# Reading a nanobody interface with RraB, edit by edit

The target is the ribonuclease E inhibitor RraB from Citromicrobium bathyomarinum, possibly just one domain of it.

Target sequence: MSVSDERLAAEWATDDEVLRSLASNGDQPEIVRSVDVSFIGDQHQLEALAKDFQADGFELAYWSETDAGEPWLFLKRIQKSDRATIHSMTRRCLQAAEEFGVEHDGWGCMAHNANGPIDNENPA

Starting nanobody: QVQLVESGGGLVQAGGSLRLSCAASGRTFSVNIVGWFRQAPGKEREIVGAISLRYGLTYYADSVRGRVTISRDYAQNTVYLQMNSLKPEDTAVYYCAARRRFGFKGIELEEEYDYWGQGTQVTVSS

A model of the two together, with the target as the first chain:
Amino acid sequence: MSVSDERLAAEWATDDEVLRSLASNGDQPEIVRSVDVSFIGDQHQLEALAKDFQADGFELAYWSETDAGEPWLFLKRIQKSDRATIHSMTRRCLQAAEEFGVEHDGWGCMAHNANGPIDNENPA
Amino acid sequence: QVQLVESGGGLVQAGGSLRLSCAASGRTFSVNIVGWFRQAPGKEREIVGAISLRYGLTYYADSVRGRVTISRDYAQNTVYLQMNSLKPEDTAVYYCAARRRFGFKGIELEEEYDYWGQGTQVTVSS
């Protein structure tokens, strides 16, 4: 199954929104960090997807579940957060979601600068 | 199911500050984003800002940029909205909302949020 150009362009526009949020939080995209991607769907299909993603350098971050009890898979990869890298990652995720019949839920990471991760937690 | 309860609303003079709280309970482990919305009289409900619970990454609407800060207390399952330099046009009912969707896709769209609080009134007098 292929992902339409229209669907891909829409998802890349969403990626750009997240990249703008990262930038406004002080992110330096050339710094490598852990980036999470997530999928929701059938357990067996998600396990197959996770195995397939090992070839792309992803590893299991953790499993969770939705309120309805649907399996929810999180994978992680050490990478930069530059636009080209994120757009390539999103294309791969959308292709896998179509191939395995699951939903690509999105991606996320902490903003990073030269001093490491930036956390907006309310101080004690 | 997730329950959200806002608190901290009230009457404040223009130029003042106010901190709203959004306490979450229930199956909170499935929530990834908390957003703050507001609805002024006669207007549609609009986003104020949002925070990723996992990453602490924040988003702010242009209308409030520089005047609000969203933060989280992970241990208390609580998200805060700190508003400074308040103006009469900030008068509205403020809602917290939570969503399961992990990424920021459609962060400003109220239909992307699965759970909603009942709202708290903020009134800014001139």

Numbering is sequential along each chain, with no antibody scheme applied. However plausible they look, all structures and binding effects here are computed, not measured.

The starting nanobody sits across the target's helices and strands, mainly through CDR2 and CDR3. In CDR2, Y55 lies against target D36 and G108 to M110, while L57 rests on helical target residues S21, L22 and N25. In CDR3, F102 covers a strand surface that includes target F74 and W107, and F104 meets target V18 and S21. Several binder arginines and a lysine face target acids.

Each design edits the incumbent, meaning the best design so far, and is compared with it.

## 1. Y55V

As far as binding goes, Y55V is predicted to be highly detrimental. The CDR2 tyrosine hydrogen bonds to target D36 and covers G108, C109 and M110, whereas the valine variant has no reliable placement. Valine is probably too short to cover that patch.

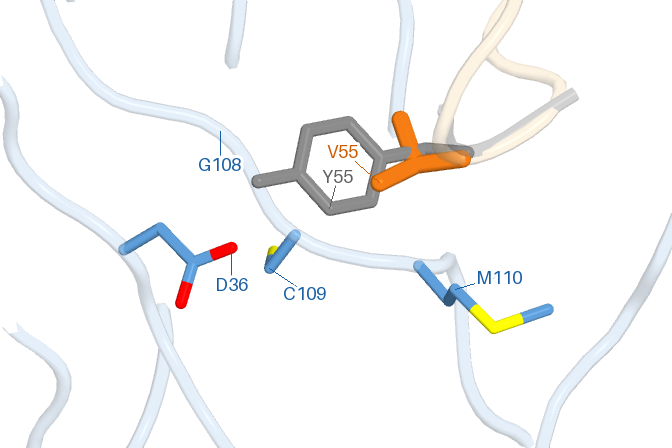
Y55V, overlaid on the earlier pose near target D36 and G108 to M110, with the old side chain gray, the new one orange and target residues blue. These views use one predicted model apiece and draw its polar contacts as dashes; the description keeps to bonds found in a majority of the models.

## 2. R27K

Given R27K, the variant is expected to roughly equal the incumbent in binding. This CDR1 arginine only grazes target D67, and lysine makes no lasting contact, so there seems little to lose.

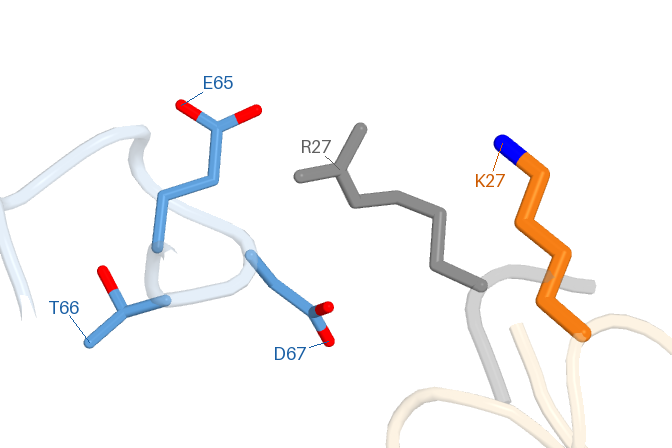
R27K beside target E65, T66 and D67.

## 3. Y55N and T58Y

Judged against the incumbent, this variant's predicted hold is far looser. No dependable pose emerges. In CDR2, the edits remove the Y55 ring and replace T58, which hydrogen bonds to target N25. Losing the ring could be enough, as design 1 suggests, but neither edit is isolated.

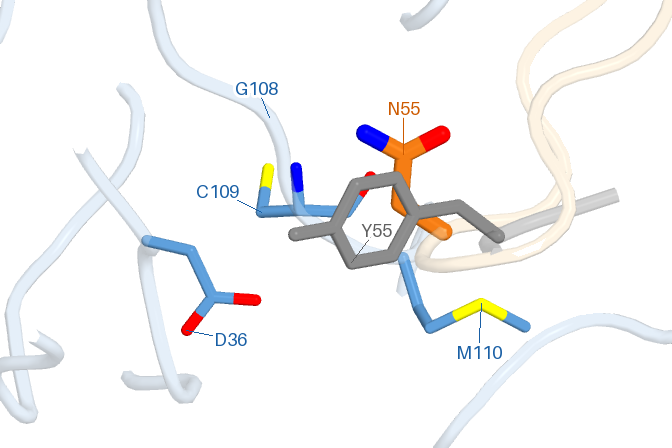
Y55N with target D36 and G108 to M110.

## 4. R101E

For predicted binding, R101E is about neutral. CDR3 trades a salt bridge with target E103 for a like charge near target D105, and binder K105 loses its bridge to target E11. A new bridge between binder R27 and target E65 may compensate, or these charge pairs may simply contribute little.

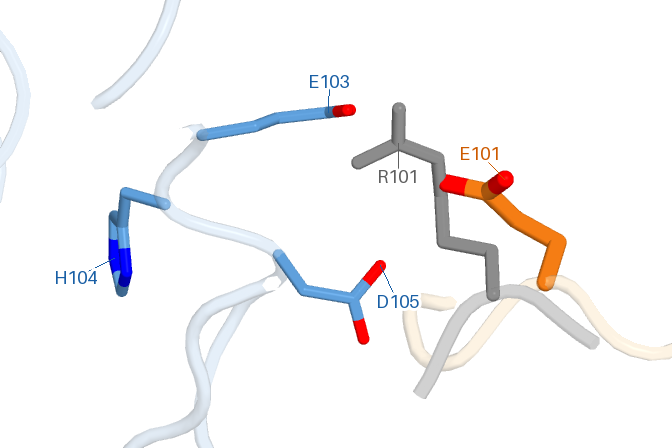
R101E near target E103, H104 and D105.

## 5. L57S and F102K

With L57S and F102K, the variant is expected to fall far short of the incumbent. Its position on the target is uncertain. Serine shrinks the helix contact at 57, and lysine puts a charge where F102 lay against target F74 and W107. Either loss of nonpolar packing could be responsible.

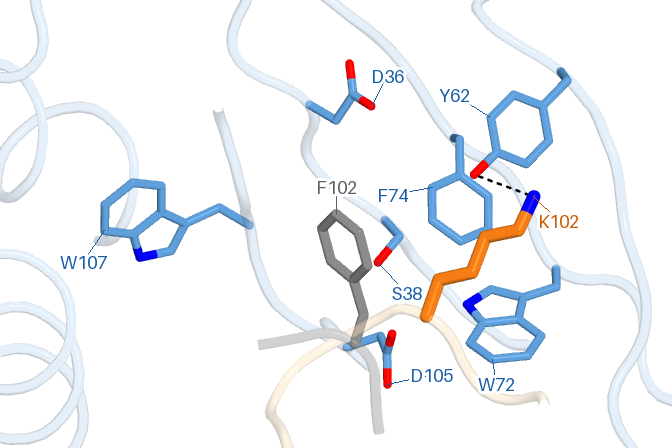
F102K among target D36, S38, F74 and W107.

## 6. R27L and R101K

The modelled hold with R27L and R101K is neither appreciably firmer nor looser than the incumbent's. L27 finds no stable partner, and K101 only brushes target W72 and D105. The bridge from position 101 to target E103 again looks dispensable, as does the lost hydrogen bond between binder S30 and target D67.

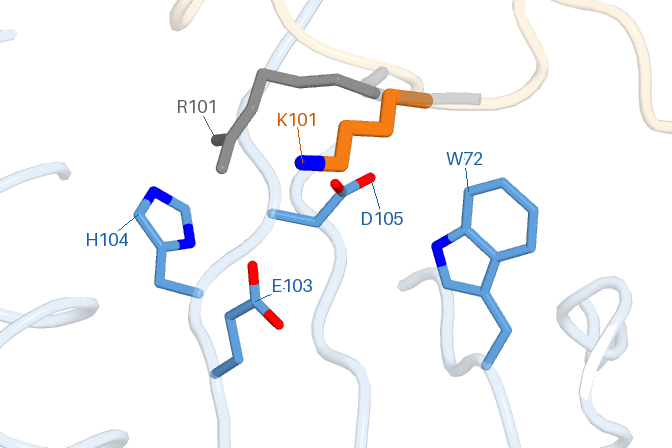
R101K near target W72, E103 and D105.

## 7. Y55S and L57I

Together, Y55S and L57I are predicted to be very detrimental to binding. The variant cannot be placed with confidence. Isoleucine keeps position 57 nonpolar, so the missing ring at 55 is the likelier cause, though the pair cannot prove it.

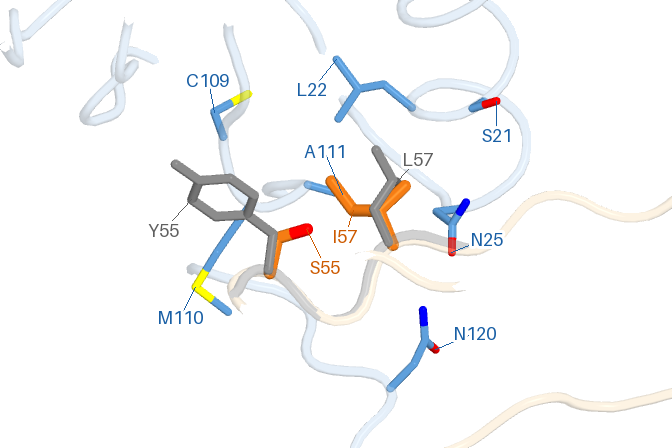
L57I and Y55S overlaid on the earlier pose, near target S21, L22, N25, C109 and M110.

## 8. L57G

Given L57G, expect the variant to fall short of the incumbent in binding. Leucine nestles against target S21, L22 and N25, while glycine only skims N25. The side chain's packing on the helix apparently matters, although glycine may also make CDR2 more flexible.

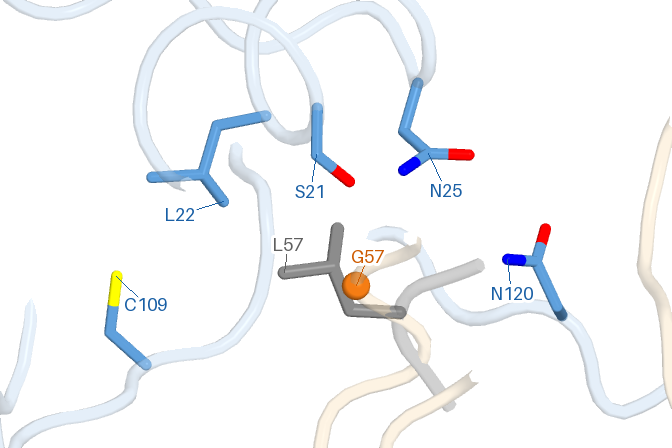
L57G beside target S21, L22 and N25.

## 9. Y55W

Against the incumbent, the Y55W variant's computed hold is about as firm. Tryptophan gives up the hydrogen bond to target D36 but still covers D36 and G108 to M110. Set beside Y55V, this suggests that a broad ring matters more than the hydroxyl. Glycine has no side chain, so a ring can lie close to target G108.

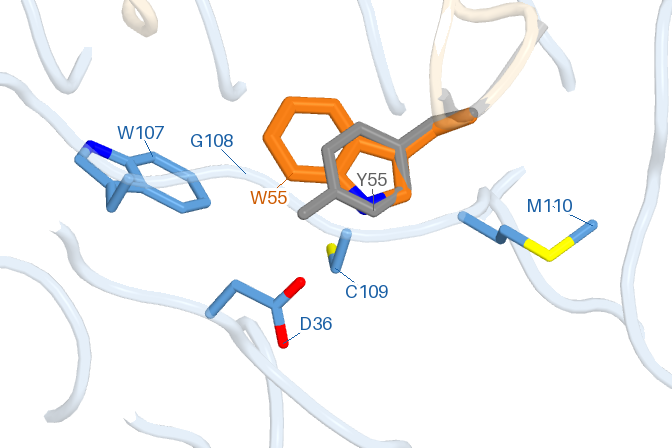
Y55W with target D36 and W107 to M110.

## 10. R100E

Where binding is concerned, R100E is predicted to be strongly beneficial, and it gives a new incumbent. The CDR3 arginine merely leans on target D67. Glutamate contacts both T66 and D67 and hydrogen bonds to the D67 backbone, while binder G103 gains a backbone hydrogen bond with target D105.

Charge alone would argue against placing an acid beside D67. Presumably the backbone bonds and closer fit outweigh that repulsion, along with the contacts binder L57 and T58 lose at target N25.

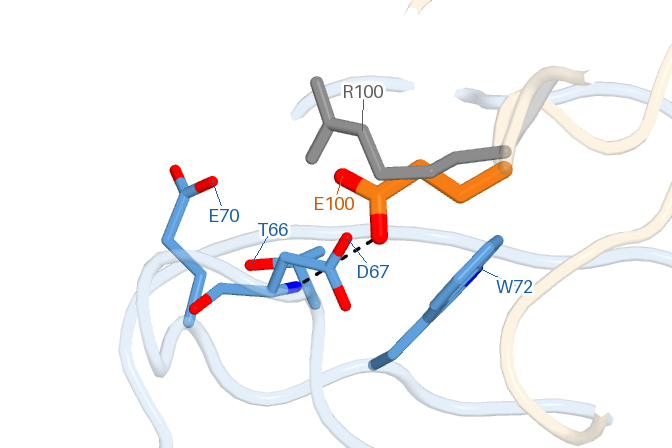
R100E beside target T66, D67, E70 and W72.

## 11. L57Y and E100F

Carrying L57Y and E100F, the variant is expected to bind far less well than the incumbent. Y57 shifts from target S21 and L22 to V18, L22 and G108. F100 still touches target D67 but cannot hydrogen bond to its backbone, and binder R72 loses its salt bridge with target D119. The two edits' shares of the drop cannot be separated.

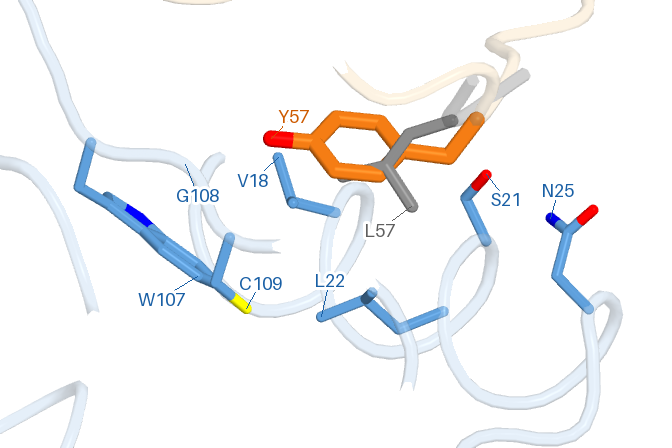
L57Y among target V18, S21, L22 and G108.

## 12. E100S

Relative to the incumbent, the E100S variant's predicted hold is much looser. Serine leaves target T66 and D67 and only grazes W72, and the backbone bond between binder G103 and target D105 disappears. Being polar is apparently not enough without glutamate's reach.

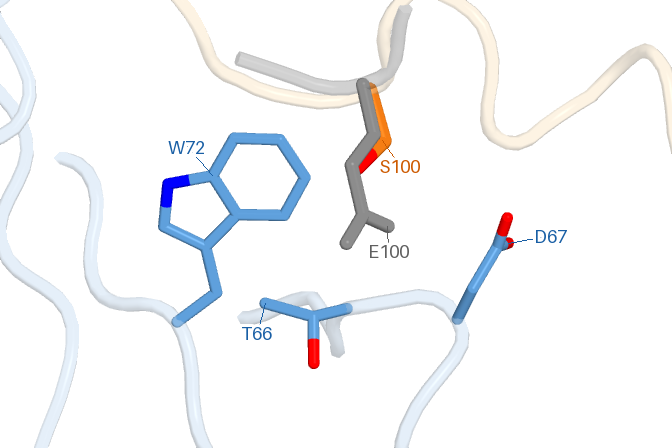
E100S near target T66, D67 and W72.

## 13. K105R

In terms of modelled binding, K105R is beneficial, and it joins R100E in the incumbent. Arginine in this CDR3 position keeps lysine's salt bridge with target E11, adds one with E103, and hydrogen bonds to the H104 backbone. Its broad guanidinium group can engage several partners at once, which probably explains the gain even with target R7 still nearby.

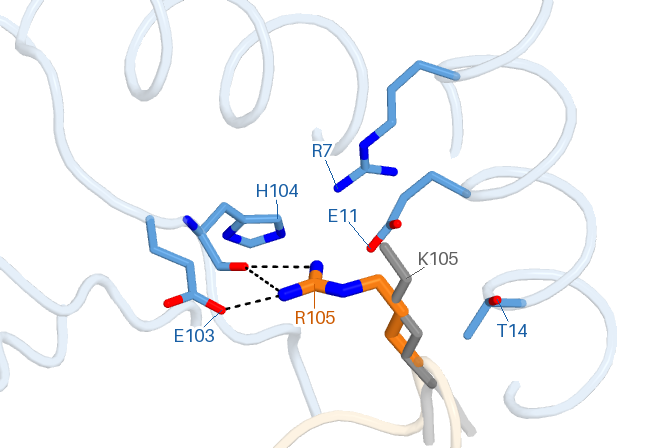
K105R among target R7, E11, E103 and H104.

## 14. Y115D

Given Y115D, the variant should about match the incumbent in predicted binding. The tyrosine at the end of CDR3 hydrogen bonds to target D67, while aspartate has no consistent contact. That bond appears to add little.

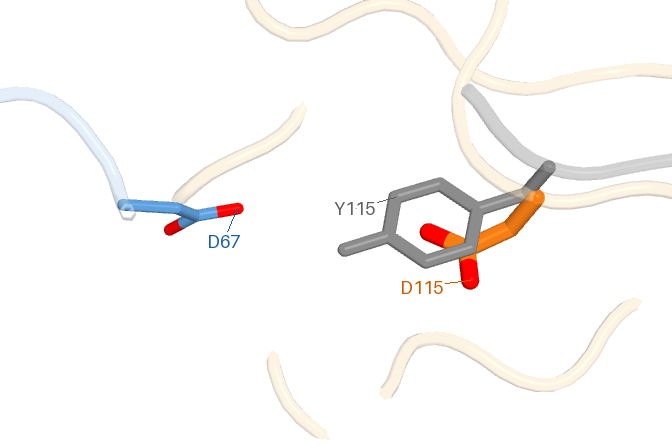
Y115D near target D67.

## 15. E100A

Compared with the incumbent, E100A gives a looser predicted hold. Alanine settles against target W72 and gives up T66 and D67, including the backbone hydrogen bond. This again points to glutamate's reach and bonding, though the contacts do not clearly explain why alanine costs less than serine.

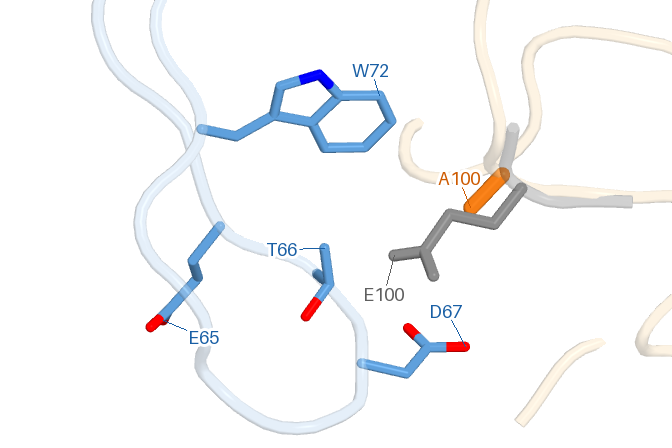
E100A near target T66, D67 and W72.

## 16. Y115G

As for binding, Y115G is computed to be roughly neutral. The hydrogen bond to target D67 goes, with nothing in its place. Since removing the whole side chain is tolerated, position 115 looks peripheral.

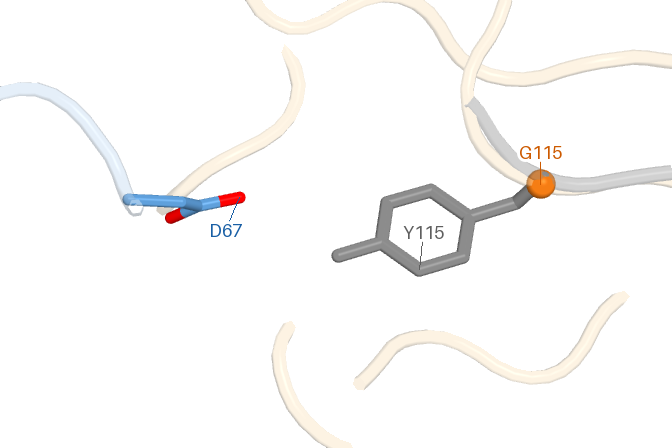
Y115G near target D67.

## 17. Y55N and R105E

With Y55N and R105E, the variant is expected to trail the incumbent by a wide margin. It yields no trustworthy pose. The ring over target G108 to M110 is gone, and an acid replaces the arginine that paired with target E11 and E103. Both are plausible liabilities, but their effects are entangled.

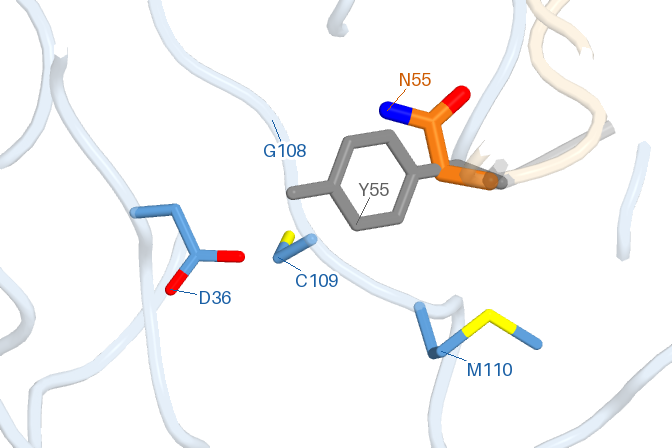
Y55N overlaid on the earlier pose, with target D36 and G108 to M110.

## 18. T58Q and F104W

Judged against the incumbent, the variant with T58Q and F104W has a firmer predicted hold, and both edits are kept. Q58 retains the backbone hydrogen bond to target S21 and adds a bond to N25. W104 spreads over target E17, V18 and S21, where the incumbent's phenylalanine meets only V18. Both larger side chains seem to engage the helix more fully, but neither can take the credit alone.

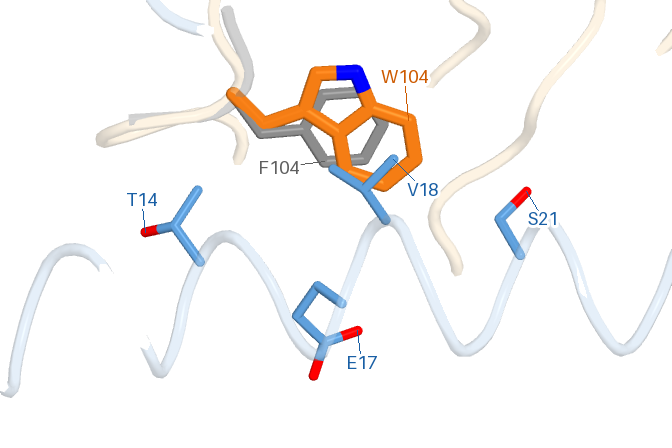
F104W beside target T14, E17, V18 and S21.

## What this target wants from a binder

The best design overall carries T58Q, R100E, F104W and K105R. It has a confidently modelled interface and is predicted to bind far better than the starting nanobody.

Final nanobody: QVQLVESGGGLVQAGGSLRLSCAASGRTFSVNIVGWFRQAPGKEREIVGAISLRYGLQYYADSVRGRVTISRDYAQNTVYLQMNSLKPEDTAVYYCAARERFGWRGIELEEEYDYWGQGTQVTVSS

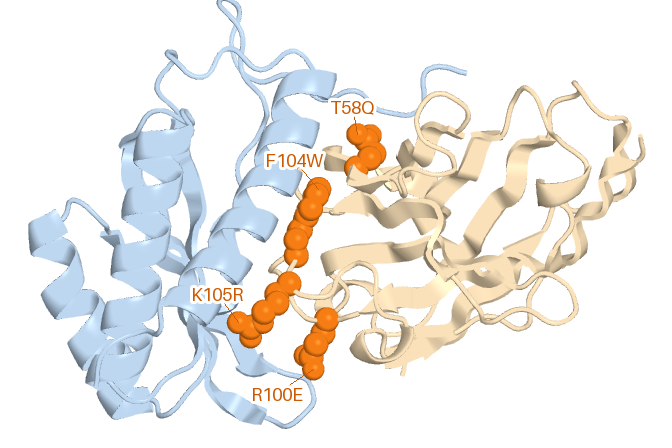
The final complex, with the target pale blue, the binder pale orange and side chains that differ from the start as orange spheres.

In CDR2, the predictions favor a large aromatic, tyrosine or tryptophan, at binder position 55 over target G108 to M110. They also favor keeping leucine at 57 against the helix at target S21, L22 and N25.

In CDR3, they favor glutamate at 100, reaching the backbone of target D67, and arginine at 105, between target E11 and E103. F102 sits centrally on the target's strands and looks worth keeping, although it is never edited alone. Glutamine at 58 and tryptophan at 104 are favored as a pair along the helix.

Binder positions 27, 101 and 115 tolerate the replacements tried, so a modelled salt bridge or hydrogen bond need not be an important one. The changes to avoid, on these predictions, are small side chains at 55 or 100 and glycine at 57. Although the target surface is rich in acids, adding positive charge is no general recipe: the predictions favor side chains that fit their particular patch.